# Mutational analysis of a minibinder against a Bacillota nucleotidyltransferase domain protein

The target is a polymerase beta nucleotidyltransferase domain-containing protein from Bacillota.

Target sequence: MLEDVKGNKEMERIYSVDELRRILSPIFARYGVKRAILFGSYGRNCAVGKSDIDLLVDSGLRGLRFIEFTEELRGALGKDIDMFDVSHIEPHSRIELEIRETGVLFYEM

Starting binder sequence: MKKSIEEIVEEASKNSKHFGKVFLKVFEKAEKEKDLSDEELFIEILKAGAKAYKGDSESKEKFKKDVERKYPYAFPELEEEVKEILKELQ

Structure prediction before any mutation:
């Protein structure tokens, strides 16, 4: 069997939305996250192996707790998450428009 | 002789390319040993991280992205200081 070891090391797992909810919901609950919206390629249901996971959260977290939260999510998935918090979305930004166009409700406490 | 924040970050960075993990470990240790505010510790650890992760292109880009995406939400009043640190990474 011929496999490209370099290609295998560079491929990232594609998660279904249901898998993401199952893995991340207990963490969201522990940190008191109120609501999360999945957007971008996962929100459009067109994610591929290298697609980032884009999340908008209403977390109420600041300081070290926010960093702890994001590191726990990364550890649980084995991939980076592009995390945005509702407290700091700039009006009329590219990110705001993408969330409006592609966002789906992912989690609500 | 207690180690500097820079020395602690450099040692921790040899075991992880994920700066967020290094940040949390160093912050916990330094908070107990240094008479610095949380904001001062945050900035000192970021400065040390910028030095520790600039050595190869992949580590540098991962550090920049991690800092840009987390730290404005964690310490929004320090956004300008963070921008200055990131400028030094070229």
């Amino acid at each position: 069997m011929l496999e490209d070891v370099k290609g295998n090391k560079e491929m990232e797992r594609i998660y279904s939305v249901d898998e993401l909810r199952r893995i991340l919901s207990p963490i969201f609950a522990r940190y008191g996250v109120k609501r999360a919206i999945l957007f971008g390629s996962y929100g459009r249901n067109c994610a591929v192996g290298k697609s980032d996971i884009d999340l908008l959260v209403d977390s109420g977290l600041r300081g070290l707790r926010f960093i702890e939260f994001t590191e726990e999510l990364r550890g649980a998935l084995g991939k980076d998450i592009d995390m945005f918090d509702v407290s700091h979305i700039e009006p009329h930004s590219r990110i705001e428009l993408e969330i409006r166009e592609t966002g789906v409700l992912f989690y609500e406490m | 002789m207690k180690k500097s924040i820079e020395e602690i970050v450099e040692e921790a960075s040899k075991n992880s390319k994920h700066f967020g993990k290094v940040f949390l470990k160093v912050f916990e240790k330094a908070e107990k040993e240094k008479d610095l505010s949380d904001e001062e510790l945050f900035i000192e650890i970021l400065k040390a991280g910028a030095k520790a992760y600039k050595g190869d292109s992949e580590s540098k880009e991962k550090f920049k992205k991690d800092v840009e995406r987390k730290y404005p939400y964690a310490f929004p009043e320090l956004e300008e200081e963070v921008k200055e640190i990131l400028k030094e990474l070229q």

All structures and binding effects are predictions from modelled interfaces, and none has been measured.

Variant 1. His18Asn is predicted to be affinity-neutral. In this binder loop, histidine lies against target Arg74 and hydrogen-bonds to it. Asparagine keeps the packing but directs its hydrogen bond to target Glu71, so one polar contact appears to replace another of similar value. The starting design remains the parent, the best design so far.

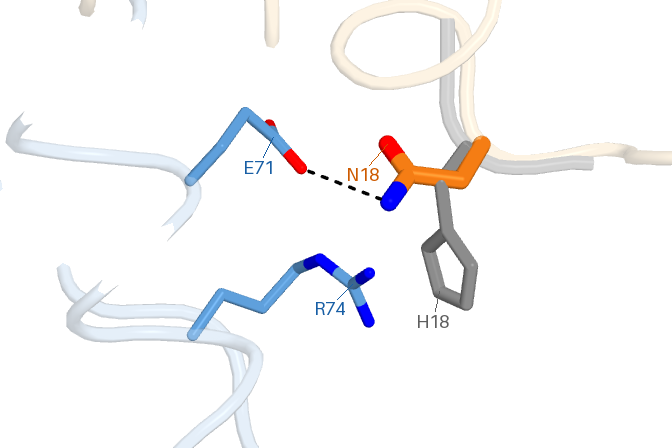
His18Asn, with the old side chain in gray, the new one in orange, and target Glu71 and Arg74 in blue. Only one of the repeated predictions is pictured each time, with dashes for its possible hydrogen bonds; the text counts only contacts that most of the models share.

Variant 2. With Leu24Phe, predicted binding is weaker than in the parent. Leucine, in binder helix 2, rests on target Ile67, Glu68 and Glu71. Phenylalanine reaches target Leu64 but leaves Glu71, while binder Phe42 gains contact with target Ile67. A rigid ring may fit this helical surface less well than an aliphatic side chain. The mutation is dropped.

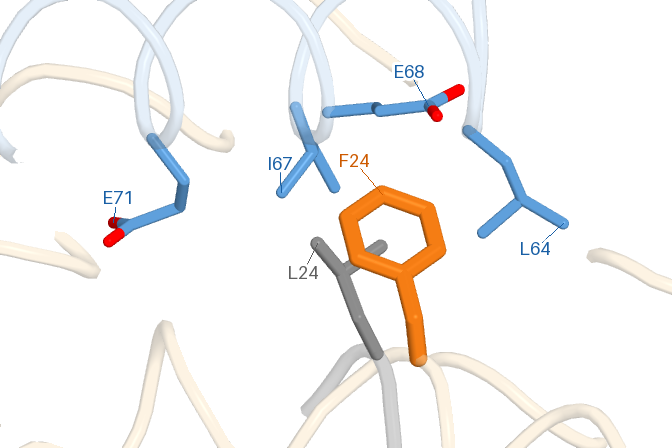
Leu24Phe beside target Leu64, Ile67, Glu68 and Glu71.

Variant 3. His18Asn, Glu68Leu and Tyr73Ile are expected to make a tighter binder. In binder helix 4, Ile73 retains contact with target Phe66, Asp85 and His88 but loses Phe84, which binder Arg69 now meets. Binder Asp66 gains a salt bridge to target Arg74, while binder position 68 has no lasting contact before or after. His18Asn, neutral alone, again bonds to target Glu71. The gain may therefore come from the other mutations, whose effects are not separated. This variant becomes the parent.

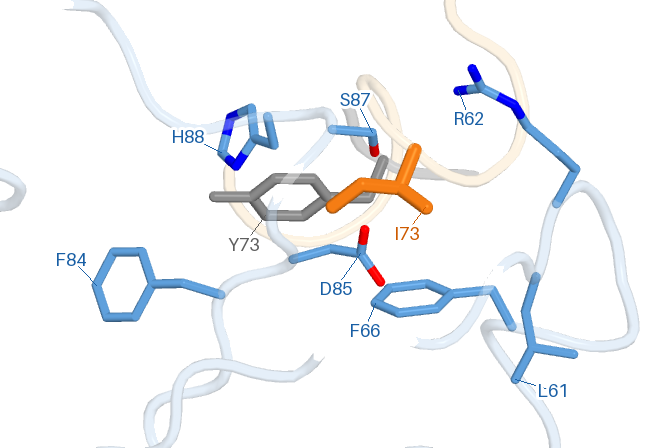
Tyr73Ile among target Phe66, Phe84, Asp85 and His88.

Variant 4. The Arg69Ile, Ala74Val and Phe75Tyr variant binds the target far worse in the model. In binder helix 4, Ile69 cannot keep arginine's salt bridge to target Asp82, and Val74 loses alanine's backbone hydrogen bond to target Gly63. Tyr75, in the following binder loop, also loses contact with Gly63. Added bulk may prevent a close approach to this glycine, although the lost charge could matter as much. The parent is retained.

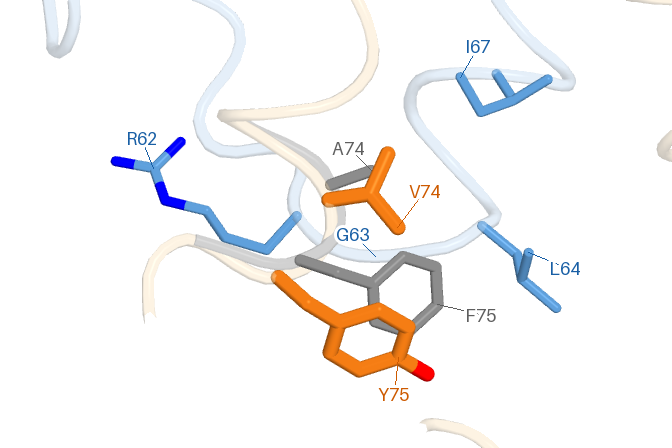
Ala74Val and Phe75Tyr near target Gly63, Leu64 and Ile67.

Variant 5. Leu24Ile, Ser59Arg and Lys62Ser are together computed to be affinity-neutral. Binder Ile24 covers the same target residues as leucine, namely Leu64, Ile67, Glu68 and Glu71, as befits a side chain of similar size and chemistry. In binder helix 4, position 59 stays off the interface, and Ser62 gives up only a marginal contact with target Asp80. The parent is unchanged.

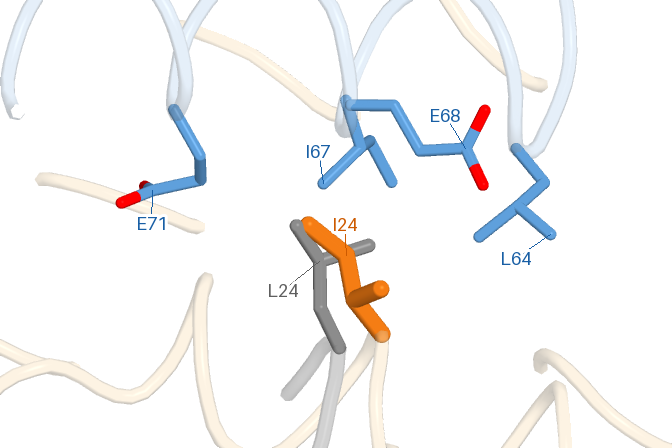
Leu24Ile with target Leu64, Ile67, Glu68 and Glu71.

Variant 6. With Leu24Ile, Arg69Gly and Lys70Asn, the modelled association is weaker than in the parent. Salt bridges from binder Arg69 to target Asp82 and from binder Lys70 to target Glu71 disappear, and the shorter replacements only graze the target. Binder Ile24 also lacks leucine's contact with target Leu64. Since Leu24Ile is tolerated in variant 5, the helix 4 mutations are the likelier cause. The variant is set aside.

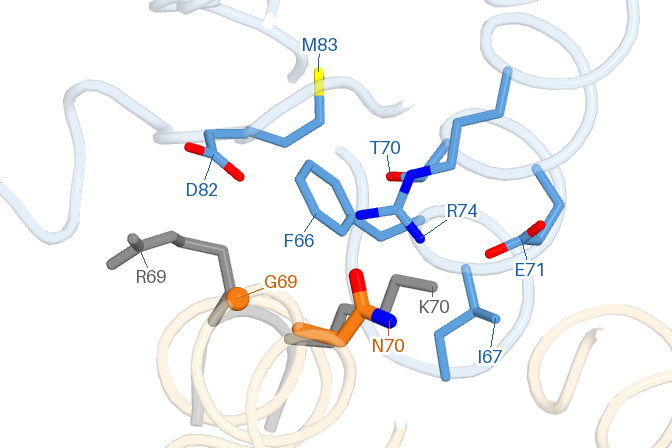
Lys70Asn and Arg69Gly near target Thr70, Glu71, Arg74, Asp82 and Met83.

Variant 7. Asn18Tyr, Lys70Arg and Pro72Val are predicted to make a looser binder. Binder Tyr18 still lies against target Arg74 but loses the hydrogen bond to Glu71. Binder Arg70 preserves the salt bridge to target Glu71 but not the hydrogen bond to Thr70, and binder Val72 touches target His88 as proline does. The missing hydrogen bonds may explain the decline, though no mutation is isolated. The parent stands.

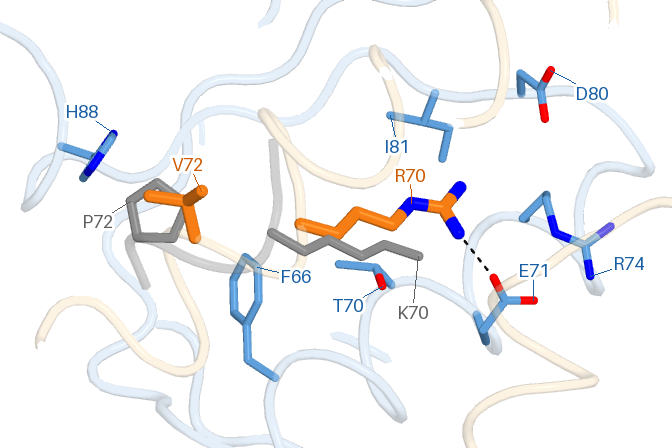
Lys70Arg and Pro72Val with target Thr70, Glu71, Arg74 and His88.

Variant 8. The Lys70Asn variant is predicted to bind the target worse. Lysine forms a salt bridge with target Glu71 and a hydrogen bond with Thr70, whereas the shorter, neutral asparagine only rests on target Ile67. The bridge from binder Asp66 to target Arg74 is also lost. With this parent's neighbouring residues and pose, lysine's reach and charge appear useful, and it is kept.

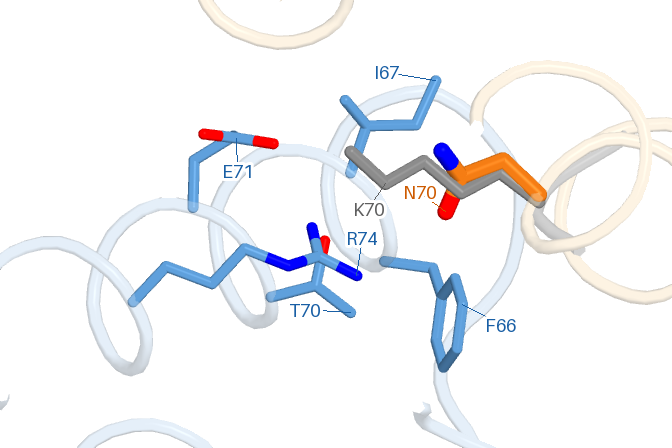
Lys70Asn beside target Ile67, Thr70, Glu71 and Arg74.

Variant 9. Asn18Lys, Ile73Asp and Phe75Asn are predicted to be strongly affinity-reducing. The model finds no reliable binding arrangement, so the new contacts are unknown. In the parent, binder Ile73 meets target Phe66, Asp85 and His88, and binder Phe75 covers target Gly63. Polar replacements plausibly remove that packing, while binder Asp73 and Lys18 could face like charges at target Asp85 and Arg74, respectively. The mutations are discarded.

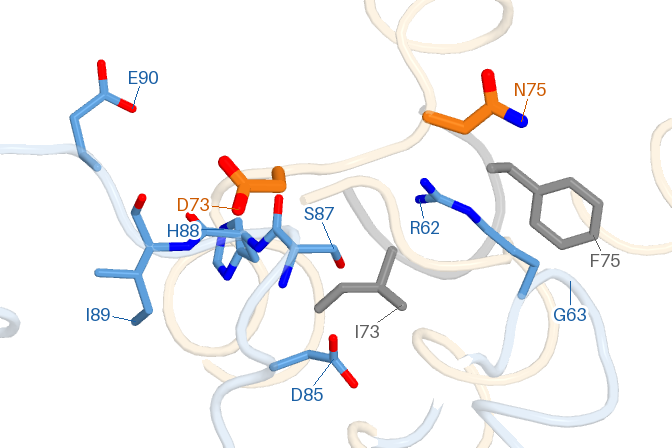
Ile73Asp and Phe75Asn laid onto the parent's pose, near target Gly63, Asp85 and His88.

Variant 10. With Asn18His, Leu24Tyr and Ala74Phe, computed binding is much weaker than in the parent. The binder cannot be placed with confidence. Its Ala74 normally sits against target Gly63 and Ile67, where a phenyl ring may lack room, and its Tyr24 resembles the unfavourable aromatic of variant 2. These are likelier causes than the return to histidine, which reverses a neutral mutation. The parent is retained.

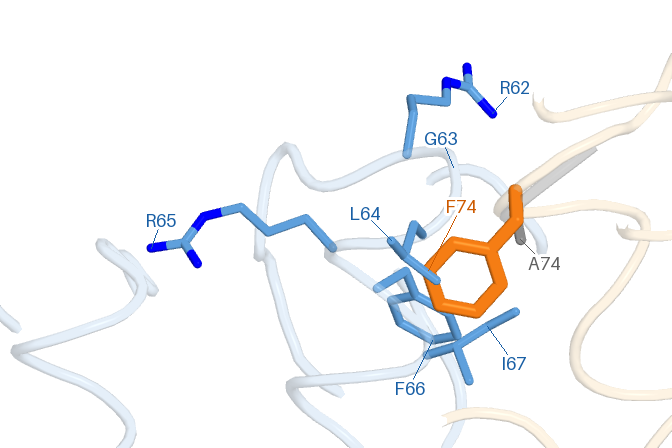
Ala74Phe superimposed on the parent's pose, with target Gly63, Leu64, Phe66 and Ile67.

Variant 11. Lys21Glu is expected to tighten binding. Lysine, in binder helix 2, only brushes target Glu71, and glutamate puts a like charge near it, so the local contact does not explain the gain. Elsewhere, binder Arg69, Lys70 and Ile73 gain packing against target Asp80, Glu71 and Phe84, respectively, while other contacts lapse, including a salt bridge from binder Lys65 to target Asp82. The benefit may be indirect. This variant becomes the parent.

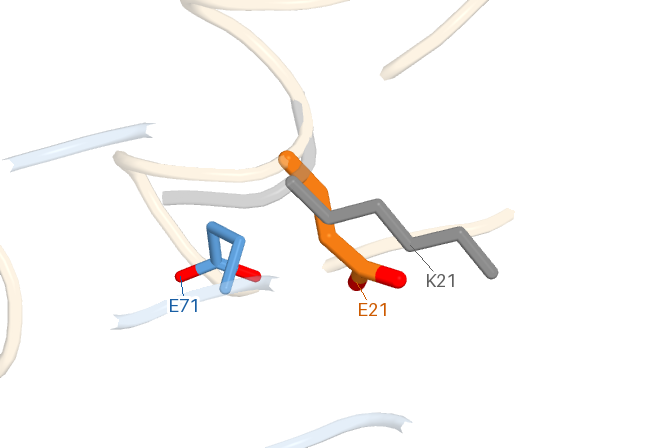
Lys21Glu next to target Glu71.

Variant 12. The Leu24Ile, Arg69Lys and Lys70Asn variant binds far worse in the model. No dependable pose emerges. In the parent, binder Arg69 pairs with target Asp80 and Asp82, and binder Lys70 with target Glu71. Exchanging arginine's broad charged group for an amine while removing the neighbouring charge may weaken this anchorage, consistent with variants 6 and 8. The parent is unchanged.

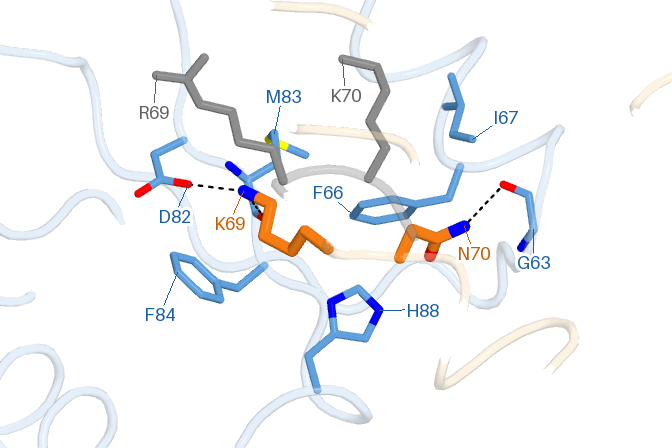
Lys70Asn and Arg69Lys with target Phe66, Ile67, Asp82 and Phe84.

Variant 13. Asn18Asp, Arg69Lys and Ala74Leu are computed to be strongly affinity-reducing. The pose shifts, although binder Lys69 keeps the salt bridges to target Asp80 and Asp82. Binder Asp18 loses the hydrogen bond to target Arg74 and approaches the like-charged Glu71. Binder Leu74 loses the backbone hydrogen bond to target Gly63, again suggesting limited room, though the effects cannot be separated. The variant is dropped.

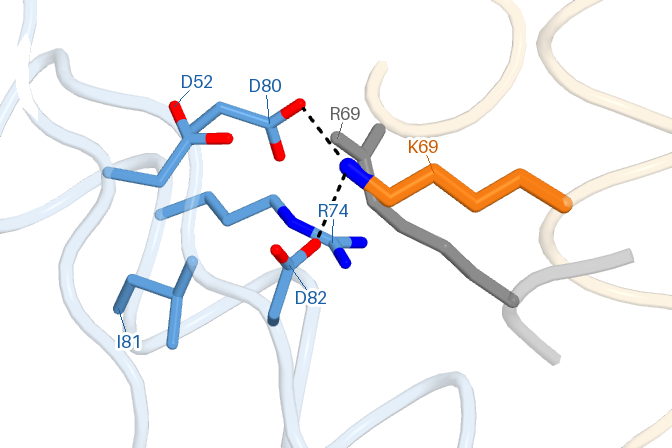
Arg69Lys near target Arg74, Asp80 and Asp82.

Variant 14. With Lys70His, Ala74His and Phe75Leu, the predicted interaction is much weaker than in the parent. In a shifted pose, binder His70 meets target Phe66 and His88 in place of lysine's salt bridge to Glu71. Binder His74 hydrogen-bonds to the backbone of target Gly63, but binder Leu75 scarcely reaches that residue, and binder Leu24 leaves target Ile67. The new contacts apparently fail to compensate, and the parent stands.

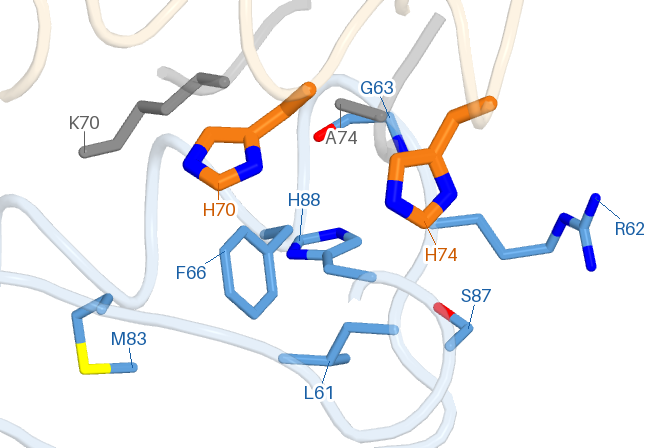
Lys70His and Ala74His near target Arg62, Gly63, Phe66 and His88, with the parent laid onto the new pose.

Variant 15. Gly20Asn, Pro72Glu and Phe75Ser are predicted to make a far looser binder. Its placement is uncertain, so only the parent's contacts offer clues. A side chain at binder Gly20, in helix 2, could crowd target Ile67 and Glu71. Replacing binder Pro72 could disturb its backbone hydrogen bond to target His88, and serine removes the ring covering target Gly63. None is carried forward.

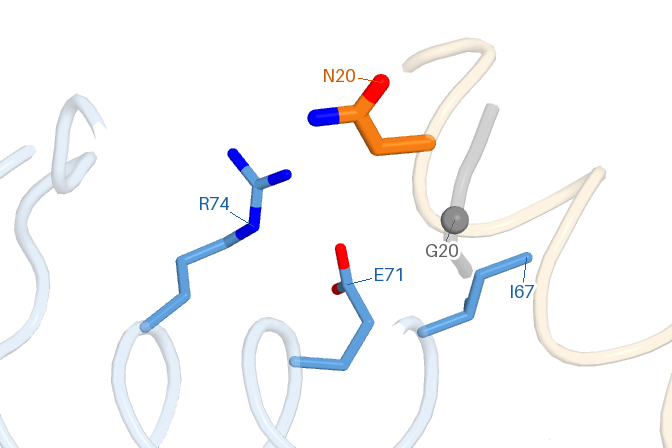
Gly20Asn placed on the parent's pose, beside target Ile67, Glu71 and Arg74.

Variant 16. The Leu24Ile, Asp66Phe and Lys70Asn variant is predicted to bind the target better. Binder Asp66 pairs with target Arg74 but lies near the like-charged Glu71, whereas phenylalanine packs against target Ile67 and Glu71. The pose shifts, and binder Asn70 now hydrogen-bonds to target Thr70 and Glu71 in place of lysine's salt bridge. Binder Ile24 moves to target Glu71 and Glu72, and binder Phe23 and Phe27 gain packing along the same helix. Because the other two mutations also occur together in weaker variants, Asp66Phe plausibly enables this arrangement, but it is not tested alone. All three enter the parent.

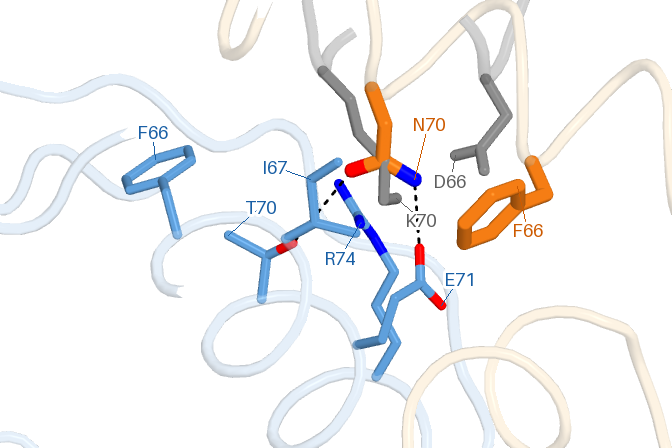
Lys70Asn and Asp66Phe with target Ile67, Thr70, Glu71 and Arg74.

Variant 17. Ser59Arg, Ile73Leu and Val82Ala are predicted to be affinity-enhancing. Binder Leu73 exchanges target Phe66 for Phe84, stays against His88 and adds a backbone hydrogen bond to it, while binder Asn70 loses its bond to target Thr70. Binder positions 59 and 82, the latter in helix 5, make no persistent target contact in either design. Leucine's shape may suit this aromatic patch, although indirect effects of the other mutations remain possible. All three are kept.

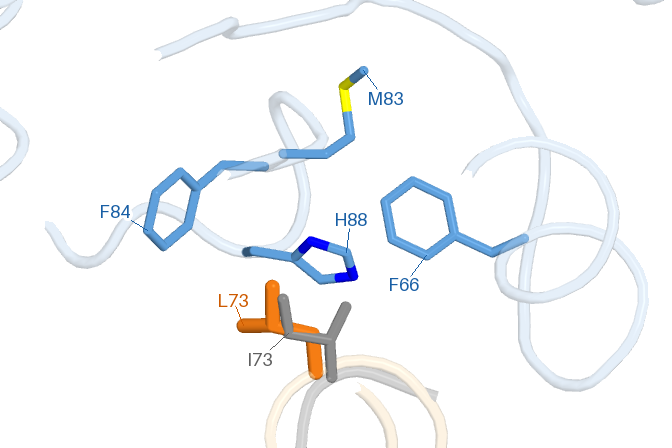
Ile73Leu among target Phe66, Met83, Phe84 and His88.

Variant 17 is the best design overall, with predicted binding far better than that of the starting design. It carries His18Asn, Lys21Glu, Leu24Ile, Ser59Arg, Asp66Phe, Glu68Leu, Lys70Asn, Tyr73Leu and Val82Ala.

Final binder sequence: MKKSIEEIVEEASKNSKNFGEVFIKVFEKAEKEKDLSDEELFIEILKAGAKAYKGDSERKEKFKKFVLRNYPLAFPELEEEAKEILKELQ

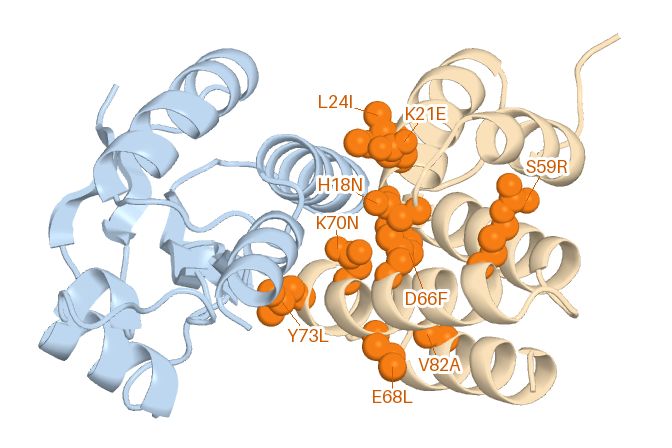
The final complex, with the target in pale blue, the binder in pale orange and side chains that differ from the start as orange spheres.

The predictions favor a binder that covers the target helix around Leu64, Ile67 and Glu68 with hydrophobic side chains, supplied here by binder Phe23, Phe27, Leu41, Phe42, Phe66 and Phe75. They favor leucine or isoleucine at binder position 24, an aliphatic residue at position 73 against target Phe84 and His88, and a small alanine at position 74 beside target Gly63.

At the polar edge, the favored designs retain binder Arg69, which finally pairs with target Glu71 and Asp80. Binder position 70 is best served by a polar partner for target Glu71: lysine in the earlier pose, or asparagine in the shifted pose that accompanies Asp66Phe. Glutamate is preferred to lysine at binder position 21, for reasons the contacts leave unclear.

The predictions disfavor an aromatic ring at binder position 24, and Lys70Asn on its own. Every variant that enlarges binder Ala74 or replaces Arg69 or Phe75 also fares worse, although these warnings all rest on combined mutations.